# Side-chain swaps in a nanobody against Megamonas acylphosphatase

The starting design is a 123-residue nanobody that sets all three CDR loops against a helix and the neighbouring strands of Megamonas acylphosphatase. Every structure here is computed, and every verdict on binding is predicted rather than measured.

Target: MTDVKRYKAILTGRVQGVGLRFFTMENASKLGLTGWVKNMADGTVHLEVQGEDSVITEFVNIIKKGNFIINVETFDAEEIPVIEEEKAFIIRN

Starting design: EVQLVESGGGLVQPGGSLRLSCAASGFTFSDYFMYWVRQAPGKGLEWVSEINRNGGTTKYADSVEGRFTISRDNAKNTLYLQMNSLRPEDTAVYYCAKDGLGLSPGRLFGGSRGQGTLVTVSS

Here is the predicted structure of the unmutated complex.
């Protein structure tokens, strides 16, 4: 029934300084997903996202679509083990 | 209604070339990453190639890099795959797809894909 999955992902493109982390947190929170998003020193954005697999798919498509400022060029995802008792989607520094 | 219609498959000898096309309708084509995936006889779906919204970034499976080229024409709502130096192991039904999560990398979930076009590489 419930198929909870967790993914780590690396995003490239126009992804830093364009509001992506807030966009990601807002959409993940609205969809009931947990995890985190972080700007990396190399200009990429890393995230982990956890929740129901079909909801994660919707979330990923929203992020890949972006908006008029956010431009995701690549989205490289890999499944990782689920973390128990994660309650929120947060921005990490 | 989302529609994706692949064409351009056929029988070709090893070392030959084919160009696949995918006509898209029913959605804003330029808003989506697009993908080619393939399914060899008796095998699961294999991710082949990915292209971002404007065509500026492309990615390929190791098995096809250097031989295949993905491209798109957003004005014509069409995705392409140029396949060169074809090998018998490239024999598969080729599908274009949108919504890339579920296959590695850029995993594809049960989103929209076409009916496919058969490519057979054989002497």

Numbering runs sequentially along each chain, not by an antibody scheme. In CDR1, Asp31 pairs with target Lys65, Tyr35 hydrogen-bonds to target Lys64, and Phe33 lies across target Lys64, Val72 and Glu73. In CDR2, Arg53 holds the backbone of target Lys65, and Lys59 pairs with target Asp76. In CDR3, Asp99 bonds to target Asn61, while Arg107 meets target Tyr7 and Asp53.

## Glutamine in place of Asn52, lysine in place of Arg107

It would seem that these swaps leave predicted affinity about where it was. Asn52 only brushes the target strand, whereas glutamine bonds to its Asn71 and Val72 backbone and rests against Glu73. Lysine, however, loses arginine's salt bridge to target Asp53 and its packing against Tyr7. Gain and loss may cancel, and the starting design remains the current lead.

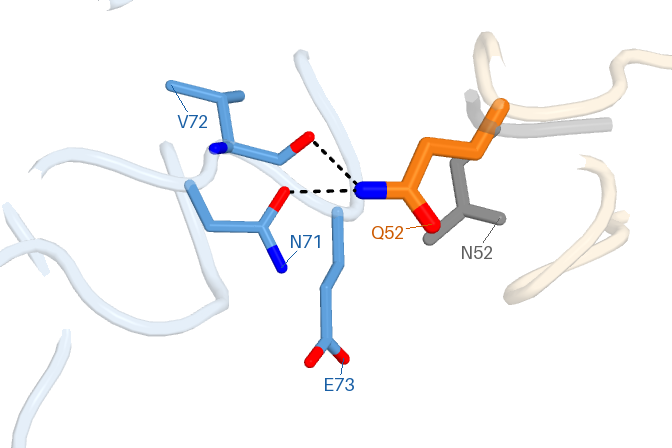
Glutamine in place of Asn52 beside target Asn71, Val72 and Glu73, with the old side chain gray, the new orange and target residues blue. Each close-up shows one of several predicted models, with close polar atoms joined by dashes; the description keeps to bonds found in a majority of the models.

## Glutamine in place of Gly100, tryptophan in place of Arg107

From what the model says, this pair likely diminishes binding. The mutant cannot be placed reliably. Tryptophan cannot form the salt bridge to target Asp53, and glutamine adds bulk near target Asn61, so either could be responsible.

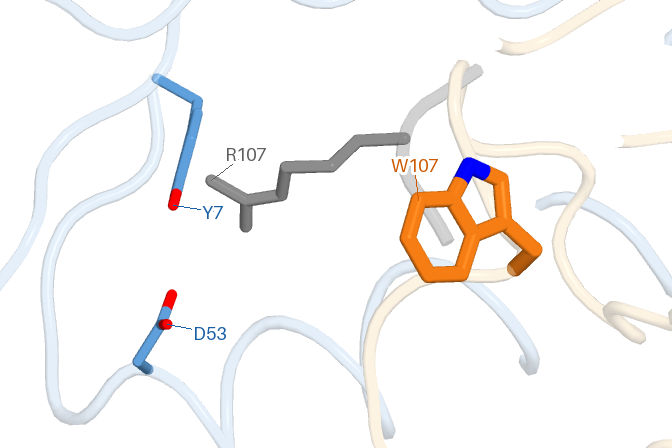
Tryptophan in place of Arg107, overlaid on the earlier pose, with target Tyr7 and Asp53.

## Arginine in place of Asn52

Against the target, the Arg52 form is predicted to perform worse than the current lead. No dependable pose emerges; perhaps arginine fits poorly where asparagine just grazes target Val72 and Glu73.

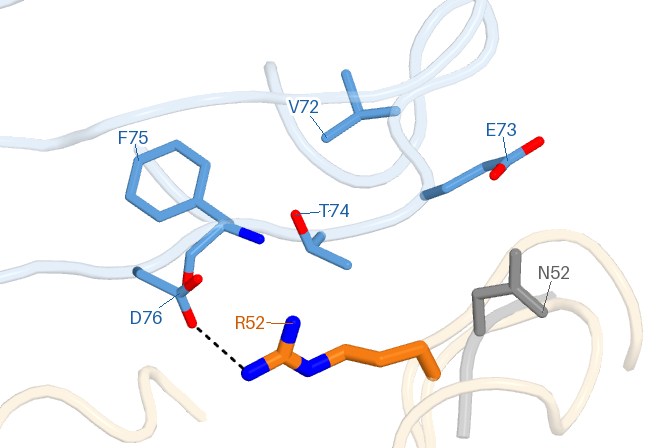
Arginine in place of Asn52, with target Val72 through Asp76.

## Asparagine in place of Phe33, glutamine in place of Arg53

Binding-wise, this mutant is modelled as impaired, and its placement is uncertain. It removes both the ring covering target Lys64, Val72 and Glu73 and the arginine holding target Lys65, plausibly costing buried surface.

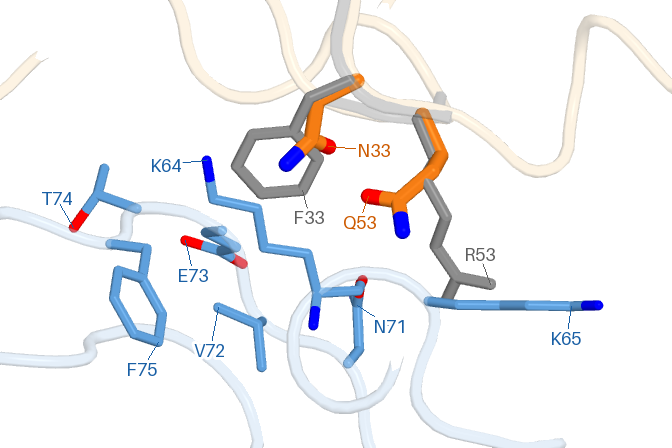
Asparagine in place of Phe33 and glutamine in place of Arg53, overlaid on the earlier pose, with target Lys64, Lys65 and Asn71 through Phe75.

## Glutamate in place of Arg107

Compared with the current lead, this swap is predicted to reduce affinity. The new contacts are unresolved, but an acid facing target Asp53 would presumably turn a salt bridge into repulsion.

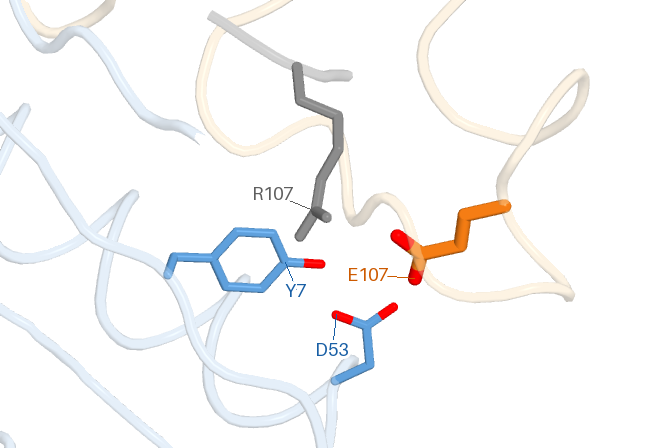
Glutamate in place of Arg107, overlaid on the earlier pose, with target Tyr7 and Asp53.

## Leucine in place of Phe33, tyrosine in place of Phe109

These swaps would seem to leave computed affinity lower, with no settled pose. Binder Phe109 only skims target Asp53 and Thr57, so I suspect the loss of the well-packed Phe33, though neither swap is tested alone.

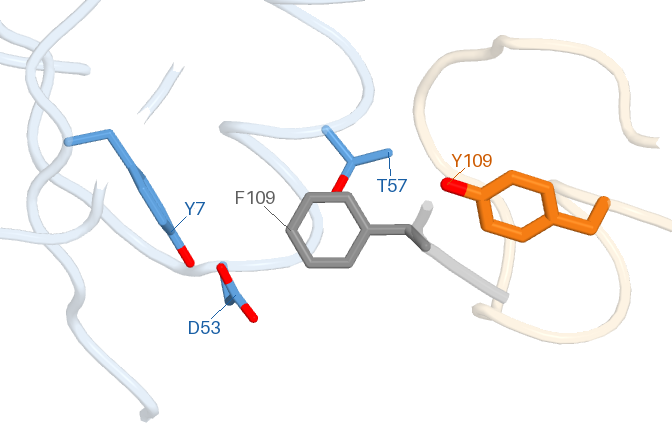
Tyrosine in place of Phe109, overlaid on the earlier pose, with target Tyr7, Asp53 and Thr57.

## Tyrosine in place of Phe33, arginine in place of Asp99

The model suggests that this pair likely weakens binding, and it finds no convincing pose. Tyrosine adds a hydroxyl to a packed ring, while arginine replaces the partner of target Asn61 with a long cation near a lysine-bearing helix. Either might hurt.

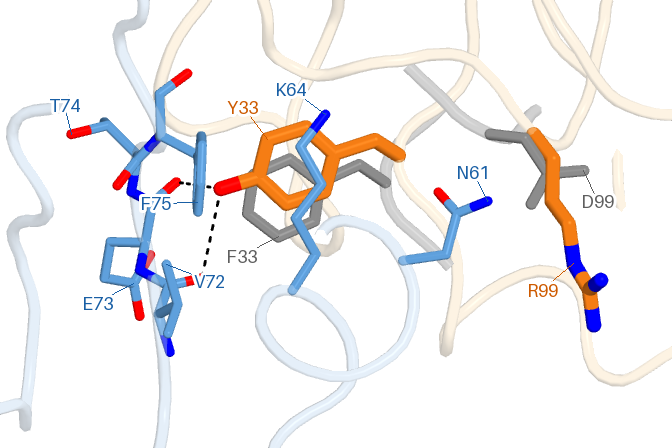
Tyrosine in place of Phe33 and arginine in place of Asp99, with target Asn61, Lys64 and Val72 through Phe75.

## Serine in place of Asp99

The Ser99 form is expected to perform on a par with the current lead. Serine gives up the hydrogen bond to target Asn61, but binder Leu101 settles against target Tyr7, possibly compensating. The swap is not kept.

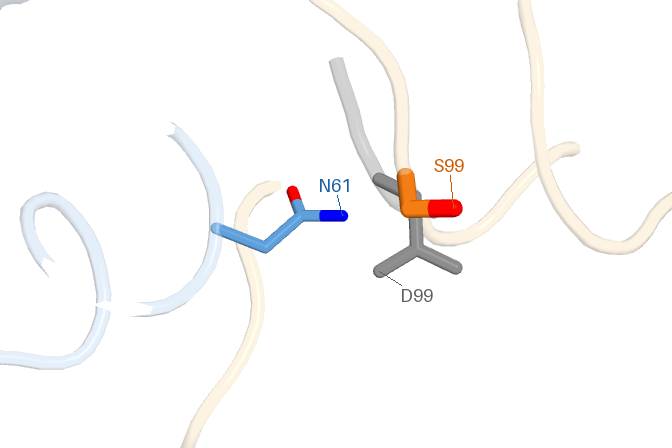
Serine in place of Asp99, with target Asn61.

## Aspartate in place of Arg53, histidine in place of Asp99

In predicted binding, this mutant is impaired. The original residues engage target Lys65 and Asn61, so two holds on the helix may be disturbed, but the pose is too uncertain to tell.

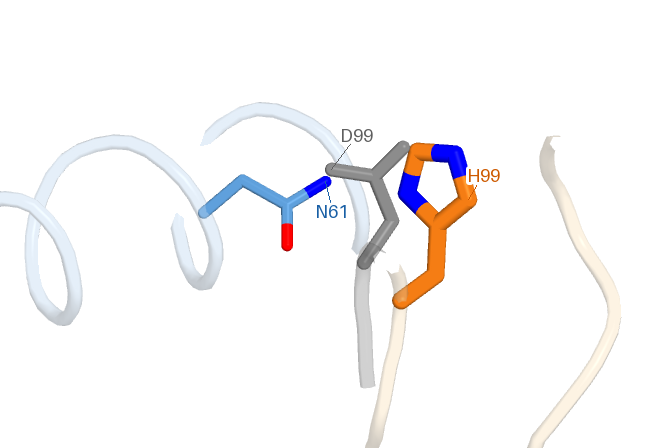
Histidine in place of Asp99, overlaid on the earlier pose, with target Asn61.

## Proline in place of Phe33

Relative to the current lead, proline is predicted to reduce affinity. No trustworthy pose results. Proline removes the ring lying on target Lys64, Val72 and Glu73, and may also distort the binder's backbone.

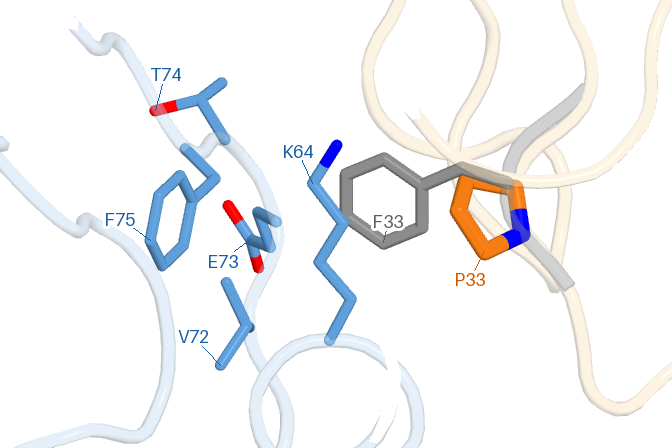
Proline in place of Phe33, overlaid on the earlier pose, with target Lys64 and Val72 through Phe75.

## Lysine in place of Thr57

It would seem that this CDR2 swap leaves predicted affinity far higher. The binder's threonine hardly reaches target Glu73 and Thr74, whereas lysine lies against Thr74, where the nearby acids may suit its charge. Binder Asn52 gains a bond to the target Glu73 backbone and binder Leu101 meets target Tyr7, although binder Lys59 comes off Thr74. This mutant becomes the current lead.

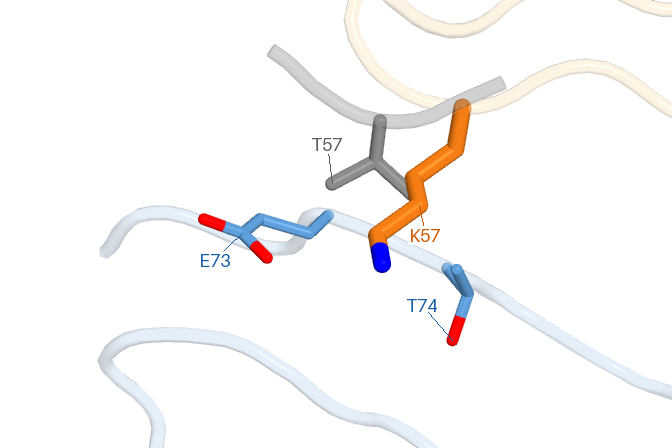
Lysine in place of binder Thr57, with target Glu73 and Thr74.

## Tyrosine in place of Gly100

According to the model, tyrosine likely diminishes binding greatly. In the current lead, the Gly100 backbone hydrogen-bonds to target Lys64. The mutant has no reliable placement, perhaps because a ring prevents that close approach.

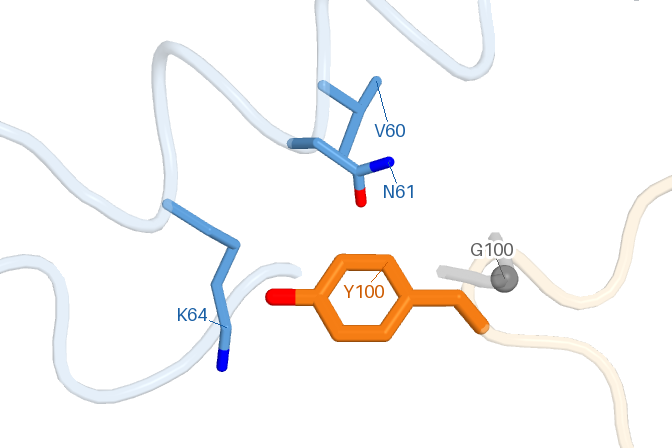
Tyrosine in place of Gly100, with target Val60, Asn61 and Lys64.

## Aspartate in place of Asn52

The Asp52 form is computed to perform far worse than the current lead, and its pose is unresolved. Asparagine bonds to the backbone of target Glu73. Aspartate is similar in size, but lacks the amide donor and puts negative charge beside a glutamate, which probably explains the loss.

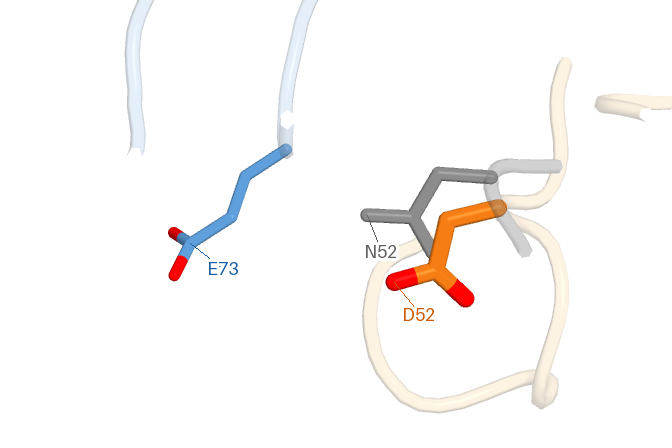
Aspartate in place of Asn52, with target Glu73.

## Leucine in place of Asp31, arginine in place of Lys59

Binding-wise, this mutant is predicted to be severely impaired. Leucine keeps little of aspartate's contact with target Lys65, and arginine, despite its charge, loses the salt bridge to target Asp76. Binder Arg53 and Asp99 also lose hydrogen bonds to the target helix. New contacts, including binder Tyr32 with target Lys65, apparently cannot compensate.

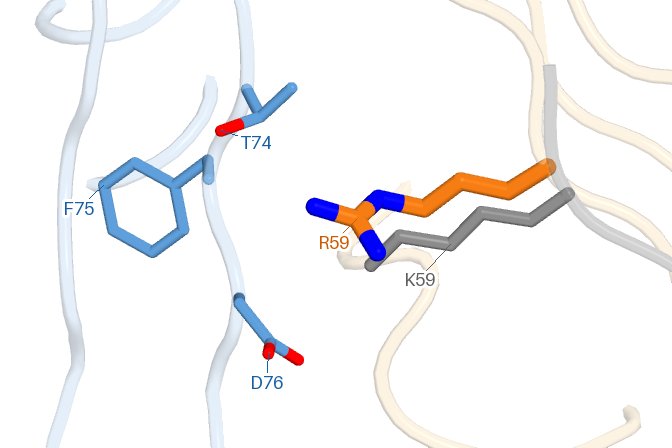
Arginine in place of Lys59, with target Thr74, Phe75 and Asp76.

## Isoleucine in place of Leu101, valine in place of Pro105

Compared with the current lead, this pair is predicted to enhance affinity greatly. Isoleucine keeps target Tyr7 but drops Val60, and neither proline nor valine at 105 touches the target consistently. Binder Phe33 gains target Phe75 and binder Asp99 gains target Thr57, while binder Leu103 leaves target Ala77. These contacts do not readily explain so large a gain; CDR3 may sit differently. Both swaps enter the current lead.

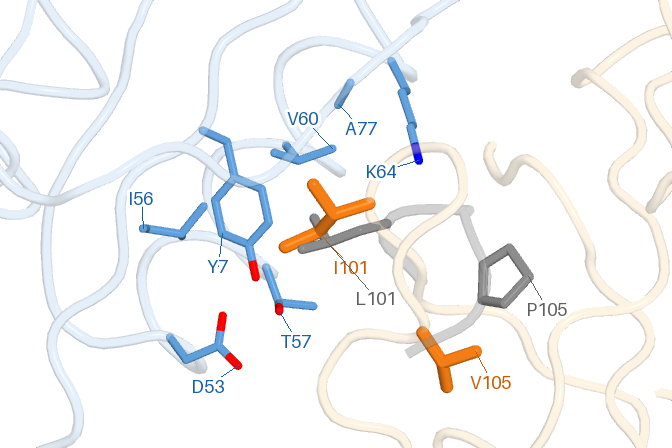
Isoleucine in place of Leu101 and valine in place of Pro105, with target residues including Tyr7, Thr57, Val60 and Ala77.

## Aspartate in place of Tyr35, alanine in place of Lys57

These swaps would seem to leave modelled affinity far lower. Aspartate loses tyrosine's bond to target Lys64, and alanine scarcely reaches target Glu73 and Thr74, where lysine rested. Binder Phe33 also slips off target Thr74 and Phe75. Gains elsewhere, including a salt bridge from binder Glu50 to target Lys64, appear insufficient.

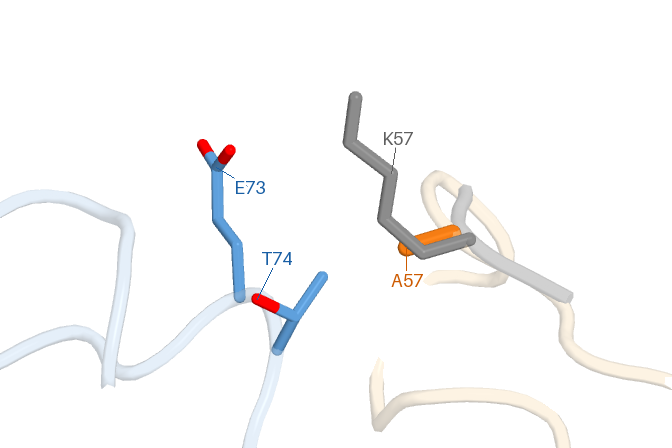
Alanine in place of Lys57, with target Glu73 and Thr74.

## Asparagine in place of Arg53

From what the model says, asparagine likely weakens binding sharply. It keeps the bond to the target Lys64 backbone but loses arginine's packing against Lys65 and its bond to Asn71, suggesting that reach matters here. Binder Phe33 also loses target Phe75, although binder Ile101 gains target Ile56 and Val60.

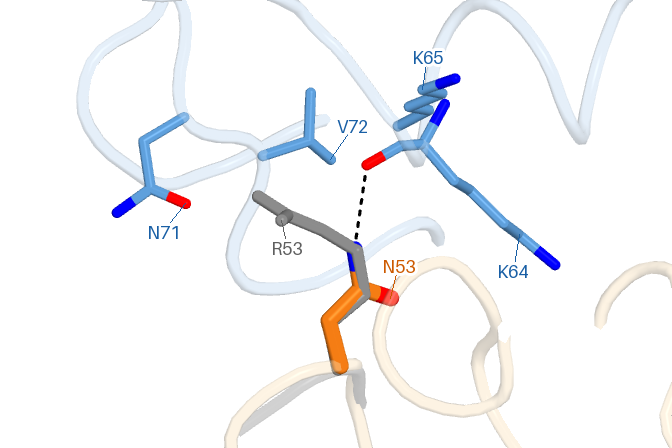
Asparagine in place of Arg53, with target Lys64, Lys65, Asn71 and Val72.

## The final design and what the target wants

The best design carries lysine in place of Thr57, isoleucine in place of Leu101 and valine in place of Pro105. It is predicted to bind far better than the start, with moderate confidence in the interface.

Final design: EVQLVESGGGLVQPGGSLRLSCAASGFTFSDYFMYWVRQAPGKGLEWVSEINRNGGKTKYADSVEGRFTISRDNAKNTLYLQMNSLRPEDTAVYYCAKDGIGLSVGRLFGGSRGQGTLVTVSS

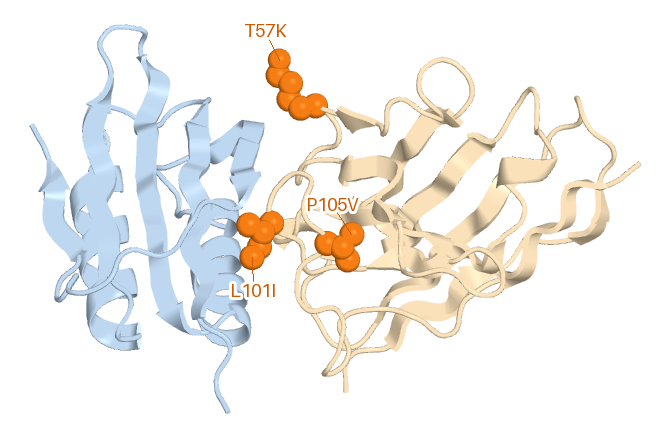
The final complex, with the target pale blue, the binder pale orange and the changed side chains as orange spheres.

Along the target strand from Glu73 to Asp76, the predictions favor a binder with lysines at 57 and 59 and a neutral amide at 52. Between strand and helix, they favor phenylalanine at 33 and the long arginine at 53. The binder meets target Lys64 and Lys65 with Asp31, Tyr35 and the backbone of Gly100. In its CDR3, Ile101 and Val105 are favored as a pair, 99 tolerates serine in the starting design, and a positive residue at 107 seems to suit target Asp53.

The predictions argue against acids at binder positions 52 and 107, arginine at 52, bulk at 100, proline at 33 and a shorter side chain at 53. The preferences at 31, 35 and 59 are less certain, because those positions change only alongside others.